Biochemist: The target is sucrase ferredoxin from Corynebacterium: MPTQRNPRAGQCVTPPGARTDVSENLDAATLCSSGSNEPLPGTAKPGRVVLALEHFGGWGRDILDGEALGEELTAQVKAYLAEHGAQLQFIRKPGKAGQERQERSTRSLYIAWCTGTTDSTPVLERLEITEPADLLSVDLSQPGNTPGAEREDGSLLLVCTHGKRDRCCAVFGRPVALELAQRYSNVWESSHTKGHRFAPSMILLPSNYSYGHLTTDQAAAVLDAAATNRIALTGNRGKGTLDPASQVAELAVLTELTDDHTVDADLLNVYRPGDTTPAHLAGKGPKEKERTTRTVELDTDTAELGADSATPTRWTVHLEQQVVGPVISSCGDPSKNSTVWVPVSVTPLP

The starting design is an 84-residue minibinder: GIDRAELEAALGPDTPFSAEAVMRDGVSNELLLWFRRRIDALIPQIDAAEEGSSRSRELLRRNRELRARKRVLLLARRRARRAR

Structure prediction before any mutation:
Amino acid sequence: MPTQRNPRAGQCVTPPGARTDVSENLDAATLCSSGSNEPLPGTAKPGRVVLALEHFGGWGRDILDGEALGEELTAQVKAYLAEHGAQLQFIRKPGKAGQERQERSTRSLYIAWCTGTTDSTPVLERLEITEPADLLSVDLSQPGNTPGAEREDGSLLLVCTHGKRDRCCAVFGRPVALELAQRYSNVWESSHTKGHRFAPSMILLPSNYSYGHLTTDQAAAVLDAAATNRIALTGNRGKGTLDPASQVAELAVLTELTDDHTVDADLLNVYRPGDTTPAHLAGKGPKEKERTTRTVELDTDTAELGADSATPTRWTVHLEQQVVGPVISSCGDPSKNSTVWVPVSVTPLP
Amino acid sequence: GIDRAELEAALGPDTPFSAEAVMRDGVSNELLLWFRRRIDALIPQIDAAEEGSSRSRELLRRNRELRARKRVLLLARRRARRAR
Repeated sequence: MPTQRNPRAGQCVTPPGARTDVSENLDAATLCSSGSNEPLPGTAKPGRVVLALEHFGGWGRDILDGEALGEELTAQVKAYLAEHGAQLQFIRKPGKAGQERQERSTRSLYIAWCTGTTDSTPVLERLEITEPADLLSVDLSQPGNTPGAEREDGSLLLVCTHGKRDRCCAVFGRPVALELAQRYSNVWESSHTKGHRFAPSMILLPSNYSYGHLTTDQAAAVLDAAATNRIALTGNRGKGTLDPASQVAELAVLTELTDDHTVDADLLNVYRPGDTTPAHLAGKGPKEKERTTRTVELDTDTAELGADSATPTRWTVHLEQQVVGPVISSCGDPSKNSTVWVPVSVTPLP
Repeated sequence: GIDRAELEAALGPDTPFSAEAVMRDGVSNELLLWFRRRIDALIPQIDAAEEGSSRSRELLRRNRELRARKRVLLLARRRARRAR
């Protein structure tokens, strides 16, 4: 382990001598990924269009801080992503396979269209490019518009291993990614997934479900479910195309539809506008403006549940915000409170 | 509604459903269940097959084919329900 900054696997450890404050002297059980009680639902990294670019060099602390791509290209990529409402992940194959791929004249670029319009059918495309700047030539208006891009029928599991960003991802994510890659061809190491405190943290593309706190066997279950068009619920943080309340609502309904922790993705239909949160009245006391509720309506298609015509096809989920904490978002950070949405009722509609 | 040619492709020669009946009555629960039963039957066979074998590859191919055809029908039914 000559290149690792942490001398021991399985612990989230900061360098010696830098830790005289409270958060840096906590044991491994109290670090950002260890001991967390924070609920996973509603914490997914947002993304409607996600670009996953194979990048062999260092990723820097932030893939868009200028270290990885240089200042000029980084500025161009940031503008391009902002214009299209797109997100970027760097990826690489774990271990020896990743090293061998560096000898190729090309690198893979995946384009994940995580949301459709009314029908919400995710699409994954793959394009081989020669240099990172070629990314700027991709037409993000719709699938099929980029010459050379090919439709991929499967999914990708992106496992956060971005150690320069957060040591917990490298410590917990890298062993899982390496072990999974012995069994699955669609596992990639990934840059920051906005969930260091949930390491091992993962994103499944193109659906854009995020996962946290997965063992290797649980991550394998995610991949097995995806291969047969099912959503694994264990460790599920929500779908990144939805806002946090809708992520919670969706998972709450999916939980009602299964007793074995997977759900056929075809049982989800479409969201209906159901946010009926009233406008806050002027003149209310300041404490009342901190309370938030949401109502989310969604449809399910229960034809696949057989002849049971009583199975609900529409649902209302009422949610309330709760404060949870303290949590530590990244290793070495001070603790802070977080807010989460909690389902308070899940009601079938007539 | 669904284009007739798209419907015929999704139904294929192997379903017991006619395009005429589906265009008249819509995509029924029985039609979607026909696909679900066959897809569900593949899952334990996929799990039992040796990874990477020709049998595993054929089972996964059949799973993808059935899912793609079912998805066409499911989306057509969802559009019809939204239009009501």

How does it sit?

Structural biologist: Every structure and outcome here is a model's prediction, not an experimental measurement. The binder's third and fourth helices lie against a largely acidic surface. On the fourth, Lys70 and a run of arginines form salt bridges with target residues including Asp119, Asp264, Asp266 and Asp301. On the third, Asp40 pairs with target Arg230, and Ile43 rests against target Thr228 and Arg230.

Biochemist: The first trial changes binder Asp40 to Ile and Arg67 to Ala. Does that strengthen or weaken binding?

Structural biologist: It is predicted to weaken it. Asp40's salt bridge with target Arg230 becomes impossible, and alanine lacks the reach of Arg67, which lies along target Thr228 and Asn229. The variant has no reliable placement, and either substitution could be responsible. The start remains the working design.

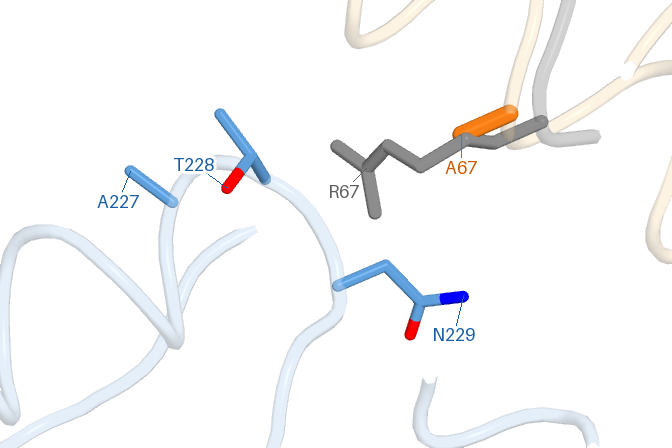
Binder Arg67 to Ala near target Thr228 and Asn229, with the old side chain gray, the new one orange and target residues blue. Each close-up shows one of several predicted models, with close polar atoms joined by dashes; the discussion ignores those that don't recur across predictions.

Biochemist: How would you characterise Arg64 to Phe with Lys70 to Gln?

Structural biologist: Impaired binding, by prediction. Arg64 pairs with target Asp153, and Lys70 with target Asp264, Asp266 and Glu304. The new contacts are uncertain, but removing positive charges that face these carboxylates plausibly costs attraction.

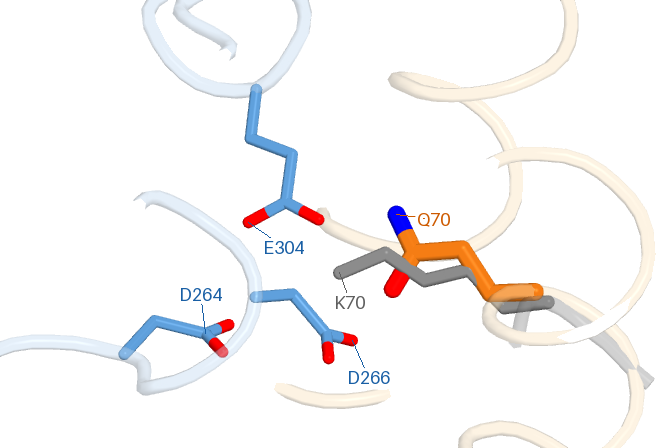
Binder Lys70 to Gln, overlaid on the earlier pose, near target Asp264, Asp266 and Glu304.

Biochemist: Is Arg67 to Tyr with Leu74 to His harmful or helpful?

Structural biologist: Harmful, as modelled. Rings replace the flexible arginine beside target Thr228 and Asn229 and the leucine against target Asp266 and Asp301. Either might fit poorly, though the predicted complex is too uncertain to show it.

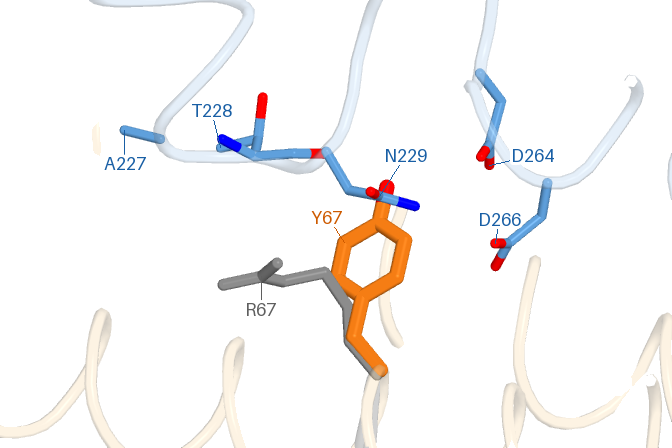
Binder Arg67 to Tyr, overlaid on the earlier pose, near target Thr228, Asn229 and Asp266.

Biochemist: Arg64 to Gln alone: good idea or bad idea for binding?

Structural biologist: Bad idea; predicted binding drops. Glutamine is long and polar but cannot keep the salt bridge with target Asp153. Its position is unresolved, so I can only infer that the charge matters.

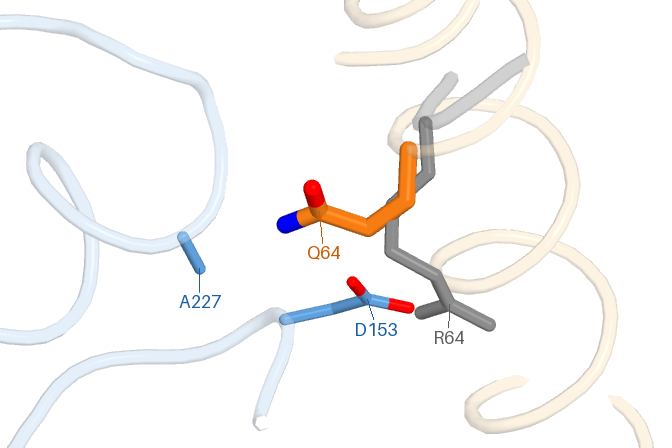
Binder Arg64 to Gln near target Asp153 and Ala227.

Biochemist: Does Arg36 to Lys with Arg79 to His strengthen or weaken binding?

Structural biologist: Neither; predicted binding stays about the same. Lys36 still leans against target Glu304 but loses arginine's hydrogen bond to that residue's backbone. His79 gives up the salt bridge with target Asp119, and binder Arg78 loses its bridge with target Asp301. New contacts from binder Glu51 to target Tyr184 and binder Leu60 to target Ala227 may compensate. Neither substitution is kept.

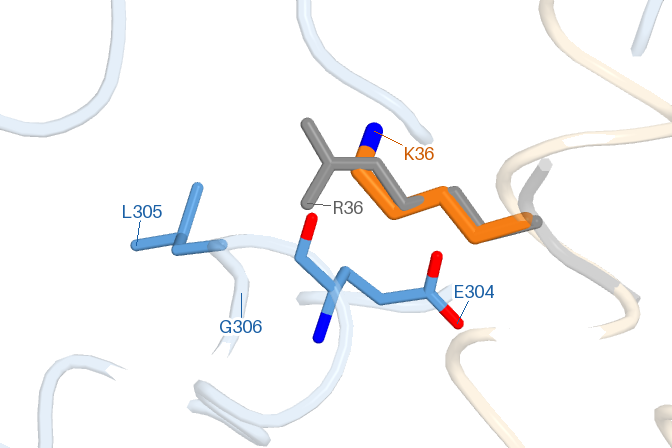
Binder Arg36 to Lys near target Glu304, Leu305 and Gly306.

Biochemist: What is the outcome of Arg36 to Ile with Leu75 to Tyr?

Structural biologist: Predicted binding is impaired. Isoleucine offers neither the charge nor the hydrogen bond that Arg36 brings to target Glu304, and tyrosine adds bulk where Leu75 meets target Asp119. With no dependable structure and both changed together, I cannot divide the blame.

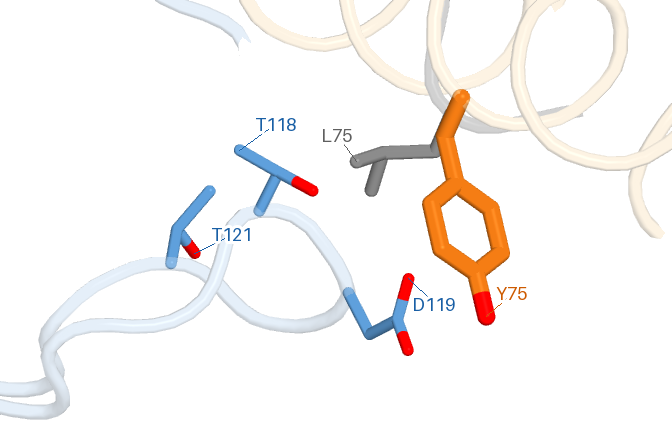
Binder Leu75 to Tyr near target Thr118, Asp119 and Thr121.

Biochemist: Does Leu74 to Pro harm or help the complex?

Structural biologist: It is expected to harm it. Leu74 sits within the fourth helix, against target Asp266 and Asp301. Proline lacks the backbone amide hydrogen that a helix uses, so it may distort this stretch as well as remove leucine's contacts. How the variant docks is unclear.

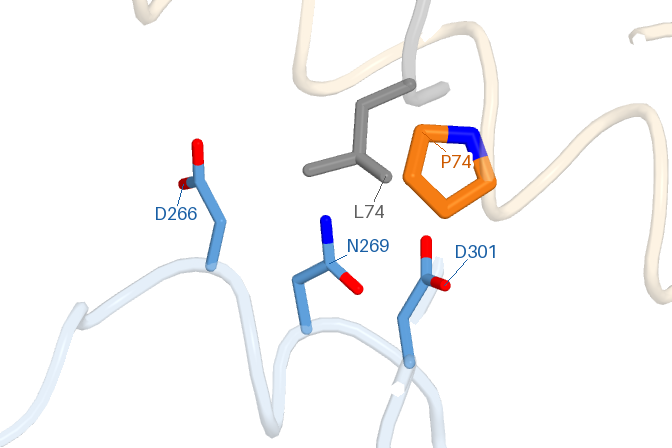
Binder Leu74 to Pro near target Asp266, Asn269 and Asp301.

Biochemist: Arg36 to Asn with Arg79 to His: good idea or bad?

Structural biologist: Bad idea; computed binding falls. The new geometry is uncertain, but His79 is tolerated alongside Lys36, so the difference points to Asn36. Position 36 probably needs a long, positive side chain near target Glu304, which also fits the isoleucine result.

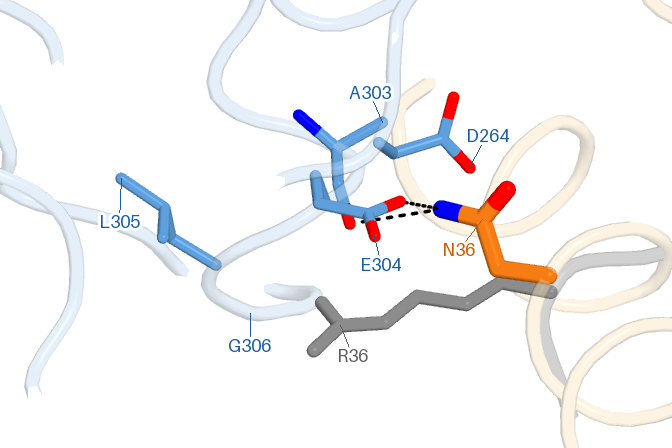
Binder Arg36 to Asn near target Asp264, Ala303 and Glu304.

Biochemist: Is Arg67 to Ile predicted to strengthen or weaken binding?

Structural biologist: Predicted to weaken it. Arginine lies against target Thr228 and Asn229, while isoleucine cannot be placed with any certainty. A purely hydrocarbon side chain may be a poor match for those polar neighbours.

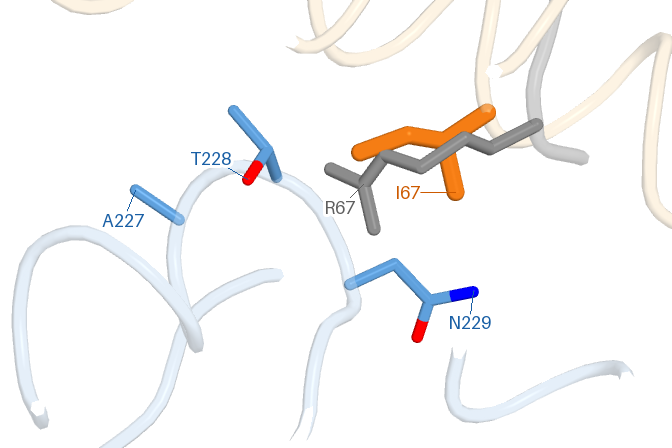
Binder Arg67 to Ile near target Ala227, Thr228 and Asn229.

Biochemist: Characterise the outcome of Glu51 to His with Leu75 to Met.

Structural biologist: Improved predicted binding, and both enter the working design. Glu51, in a binder loop, only grazes target Arg183, whereas histidine settles against it and Tyr184. Met75 has less contact with target Asp119 than leucine does. Elsewhere, binder Arg36 and Asp47 gain salt bridges with target Asp264 and Arg230 respectively, while binder Arg77 and Arg82 lose theirs. A histidine ring suits flat guanidinium and aromatic neighbours, but neither substitution is tested alone.

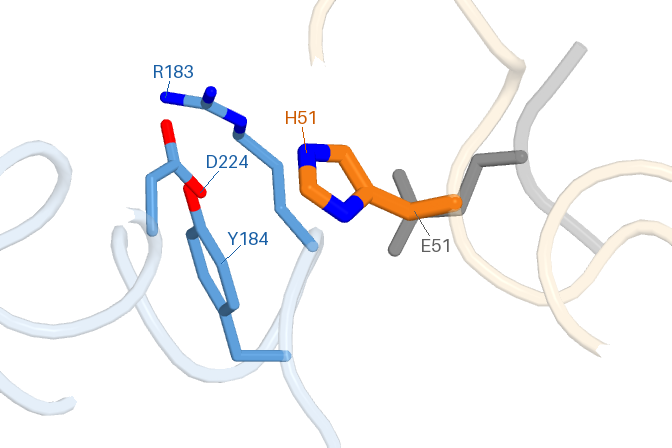
Binder Glu51 to His near target Arg183, Tyr184 and Asp224.

Biochemist: Is Leu60 to Arg harmful or helpful?

Structural biologist: Very harmful in the prediction, so leucine stays. Leu60, on the fourth helix, just brushes target Ala227, and the variant finds no convincing fit. A long, charged side chain may be hard to accommodate there, but such a light contact does not explain so large a loss.

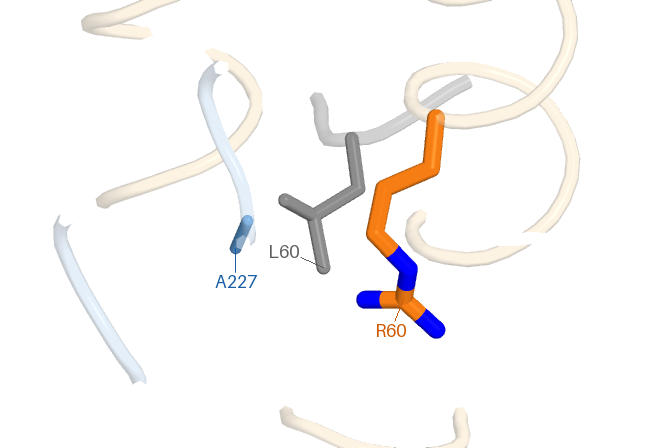
Binder Leu60 to Arg near target Ala227.

Biochemist: Is Pro44 to Ala a good or a bad idea?

Structural biologist: Good idea; predicted affinity rises, and Ala44 is carried forward. Neither residue holds a contact with the target, and binder Ile46 even loses its contact with target Thr228, so the interface does not explain the gain. Alanine may steady the third helix, which presents Ile43 and Asp47 to the target.

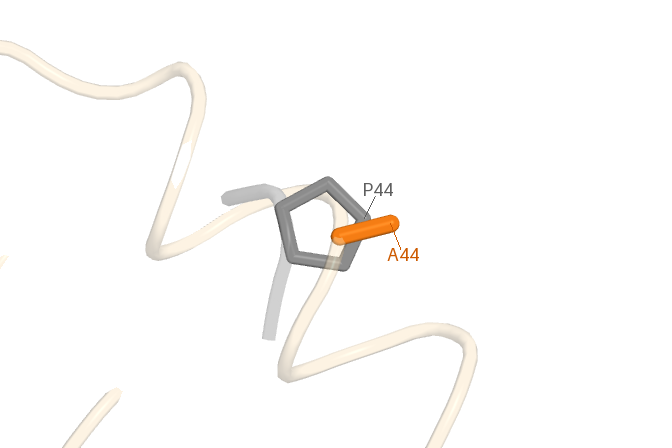
Binder Pro44 to Ala, with no target residue close enough to draw.

Biochemist: Does Arg71 to Lys strengthen or weaken binding?

Structural biologist: Neither; modelled binding is much the same. Lysine keeps the salt bridge with target Asp266 and adds a hydrogen bond to target Thr121. Either positive side chain seems to serve, and the working design retains arginine.

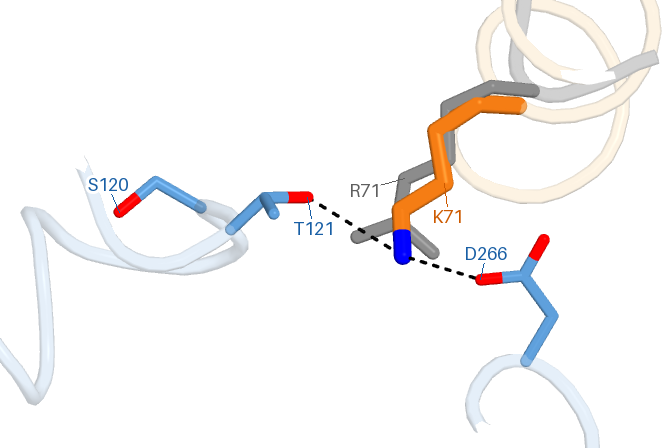
Binder Arg71 to Lys near target Ser120, Thr121 and Asp266.

Biochemist: How would you describe the outcome of His51 to Leu with Asn63 to Ala?

Structural biologist: Severely impaired binding, as computed, so neither is kept. In the working design, His51 lies against target Arg183 and Tyr184 and hydrogen-bonds to the Arg183 backbone, while binder Asn63 touches target Thr228. Leucine's side chain cannot make that bond, and alanine offers less surface. Either loss could matter, and the variant's arrangement is unresolved.

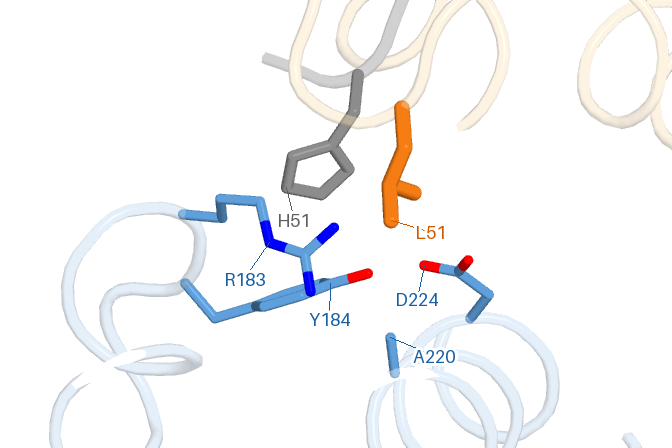
Binder His51 to Leu near target Arg183, Tyr184 and Asp224.

Biochemist: Is Gln45 to Arg harmful or helpful to the complex?

Structural biologist: Neither; the prediction is roughly neutral, and Gln45 stays. Neither side chain engages the target consistently from this spot on the third helix. Extra positive charge apparently adds little without a partner.

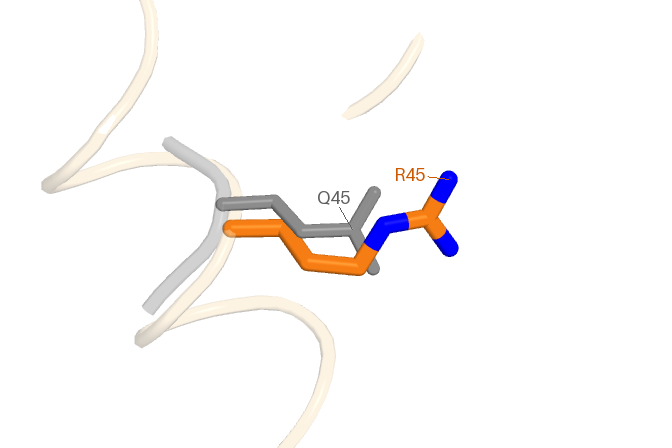
Binder Gln45 to Arg, with no target residue near enough to show.

Biochemist: Arg67 to Pro: good idea or bad idea?

Structural biologist: Bad idea; predicted binding drops sharply, and the working design is unchanged. Arg67 now hydrogen-bonds to the backbone of target Thr228, touches target Asn229 and forms salt bridges with target Asp264 and Asp266. Proline cannot supply those bonds and may also bend the fourth helix, though there is no trustworthy structure to confirm that.

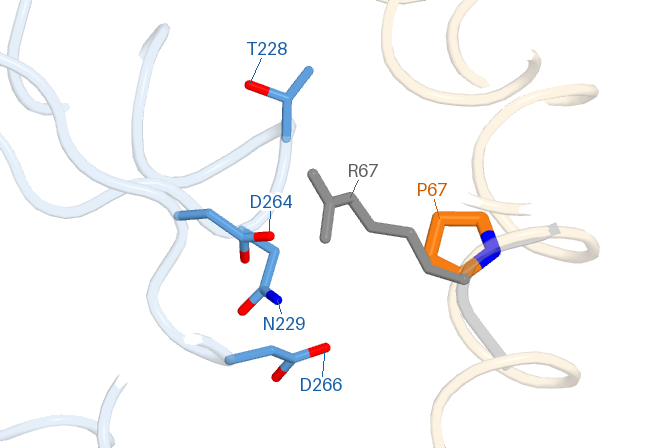
Binder Arg67 to Pro near target Thr228, Asn229, Asp264 and Asp266.

Biochemist: Does Arg67 to Thr with Arg81 to Met strengthen or weaken binding?

Structural biologist: It is predicted to strengthen it, and both are kept. Of arginine's contacts, Thr67 retains only target Asn229, to which binder Arg71 gains a hydrogen bond. Arg81 hardly reaches target Asp301, whereas Met81 nestles against target Ala310 and Pro312, nonpolar partners that suit methionine. Threonine branches like isoleucine, but its hydroxyl may better suit the polar setting. Alternatively, Met81 may outweigh a loss at position 67; this trial cannot separate them.

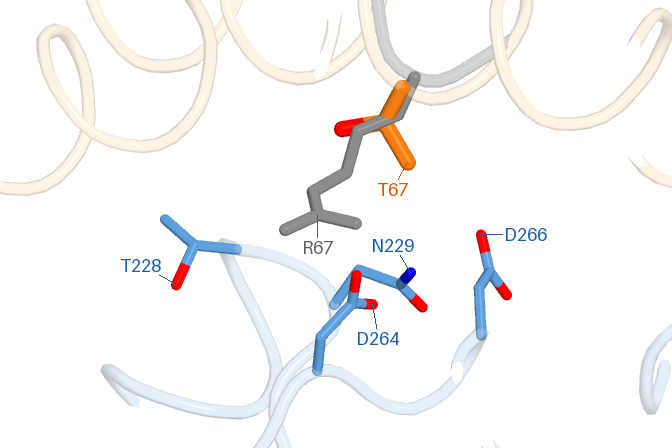
Binder Arg67 to Thr near target Thr228, Asn229, Asp264 and Asp266.

Biochemist: Which design is best overall?

Structural biologist: The one combining Pro44 to Ala, Glu51 to His, Arg67 to Thr, Leu75 to Met and Arg81 to Met. Its predicted binding is far better than the start's, and its interface is modelled with confidence. Its sequence is: GIDRAELEAALGPDTPFSAEAVMRDGVSNELLLWFRRRIDALIAQIDAAEHGSSRSRELLRRNRELTARKRVLLMARRRAMRAR

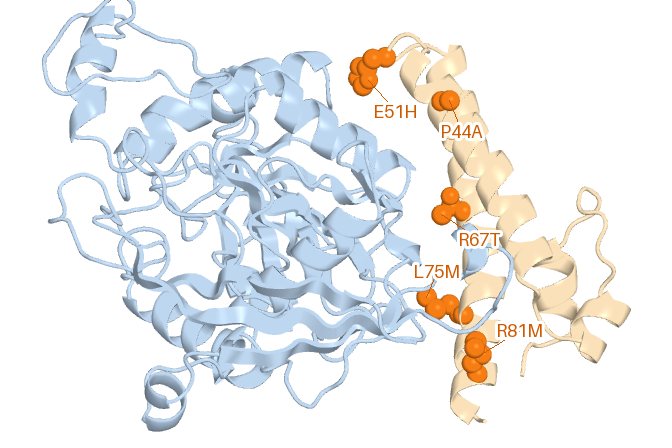
The final complex, with the target pale blue, the binder pale orange and side chains that differ from the start as orange spheres.

Biochemist: So what does this target want from a binder?

Structural biologist: The predictions favor long, positive side chains facing its acidic residues: binder Arg36 and Lys70 at target Asp264 and Glu304, Arg71 at target Asp266, Arg78 at target Asp301, and Arg79 and Arg82 at target Asp119. Lysine appears acceptable at 36 and 71, and the bridge from 79 may be dispensable. Arginine beats glutamine at 64, although it has no steady contact in the final complex. Binder Asp47 supplies the opposite charge for target Arg230.

Around those charges, the favored design has a histidine ring at 51 against target Arg183 and Tyr184, a small polar threonine at 67 beside target Asn229, and a nonpolar methionine at 81 against target Ala310 and Pro312, though each arrives with another substitution. Binder Ile43, Leu60, Leu74 and Met75 add close packing, and helix-friendly alanine is preferred at 44.

The predictions argue against proline within the contacting helices, arginine at 60, isoleucine at 67, shorter uncharged residues at 36, and removing the polar groups at 51 and 63 together.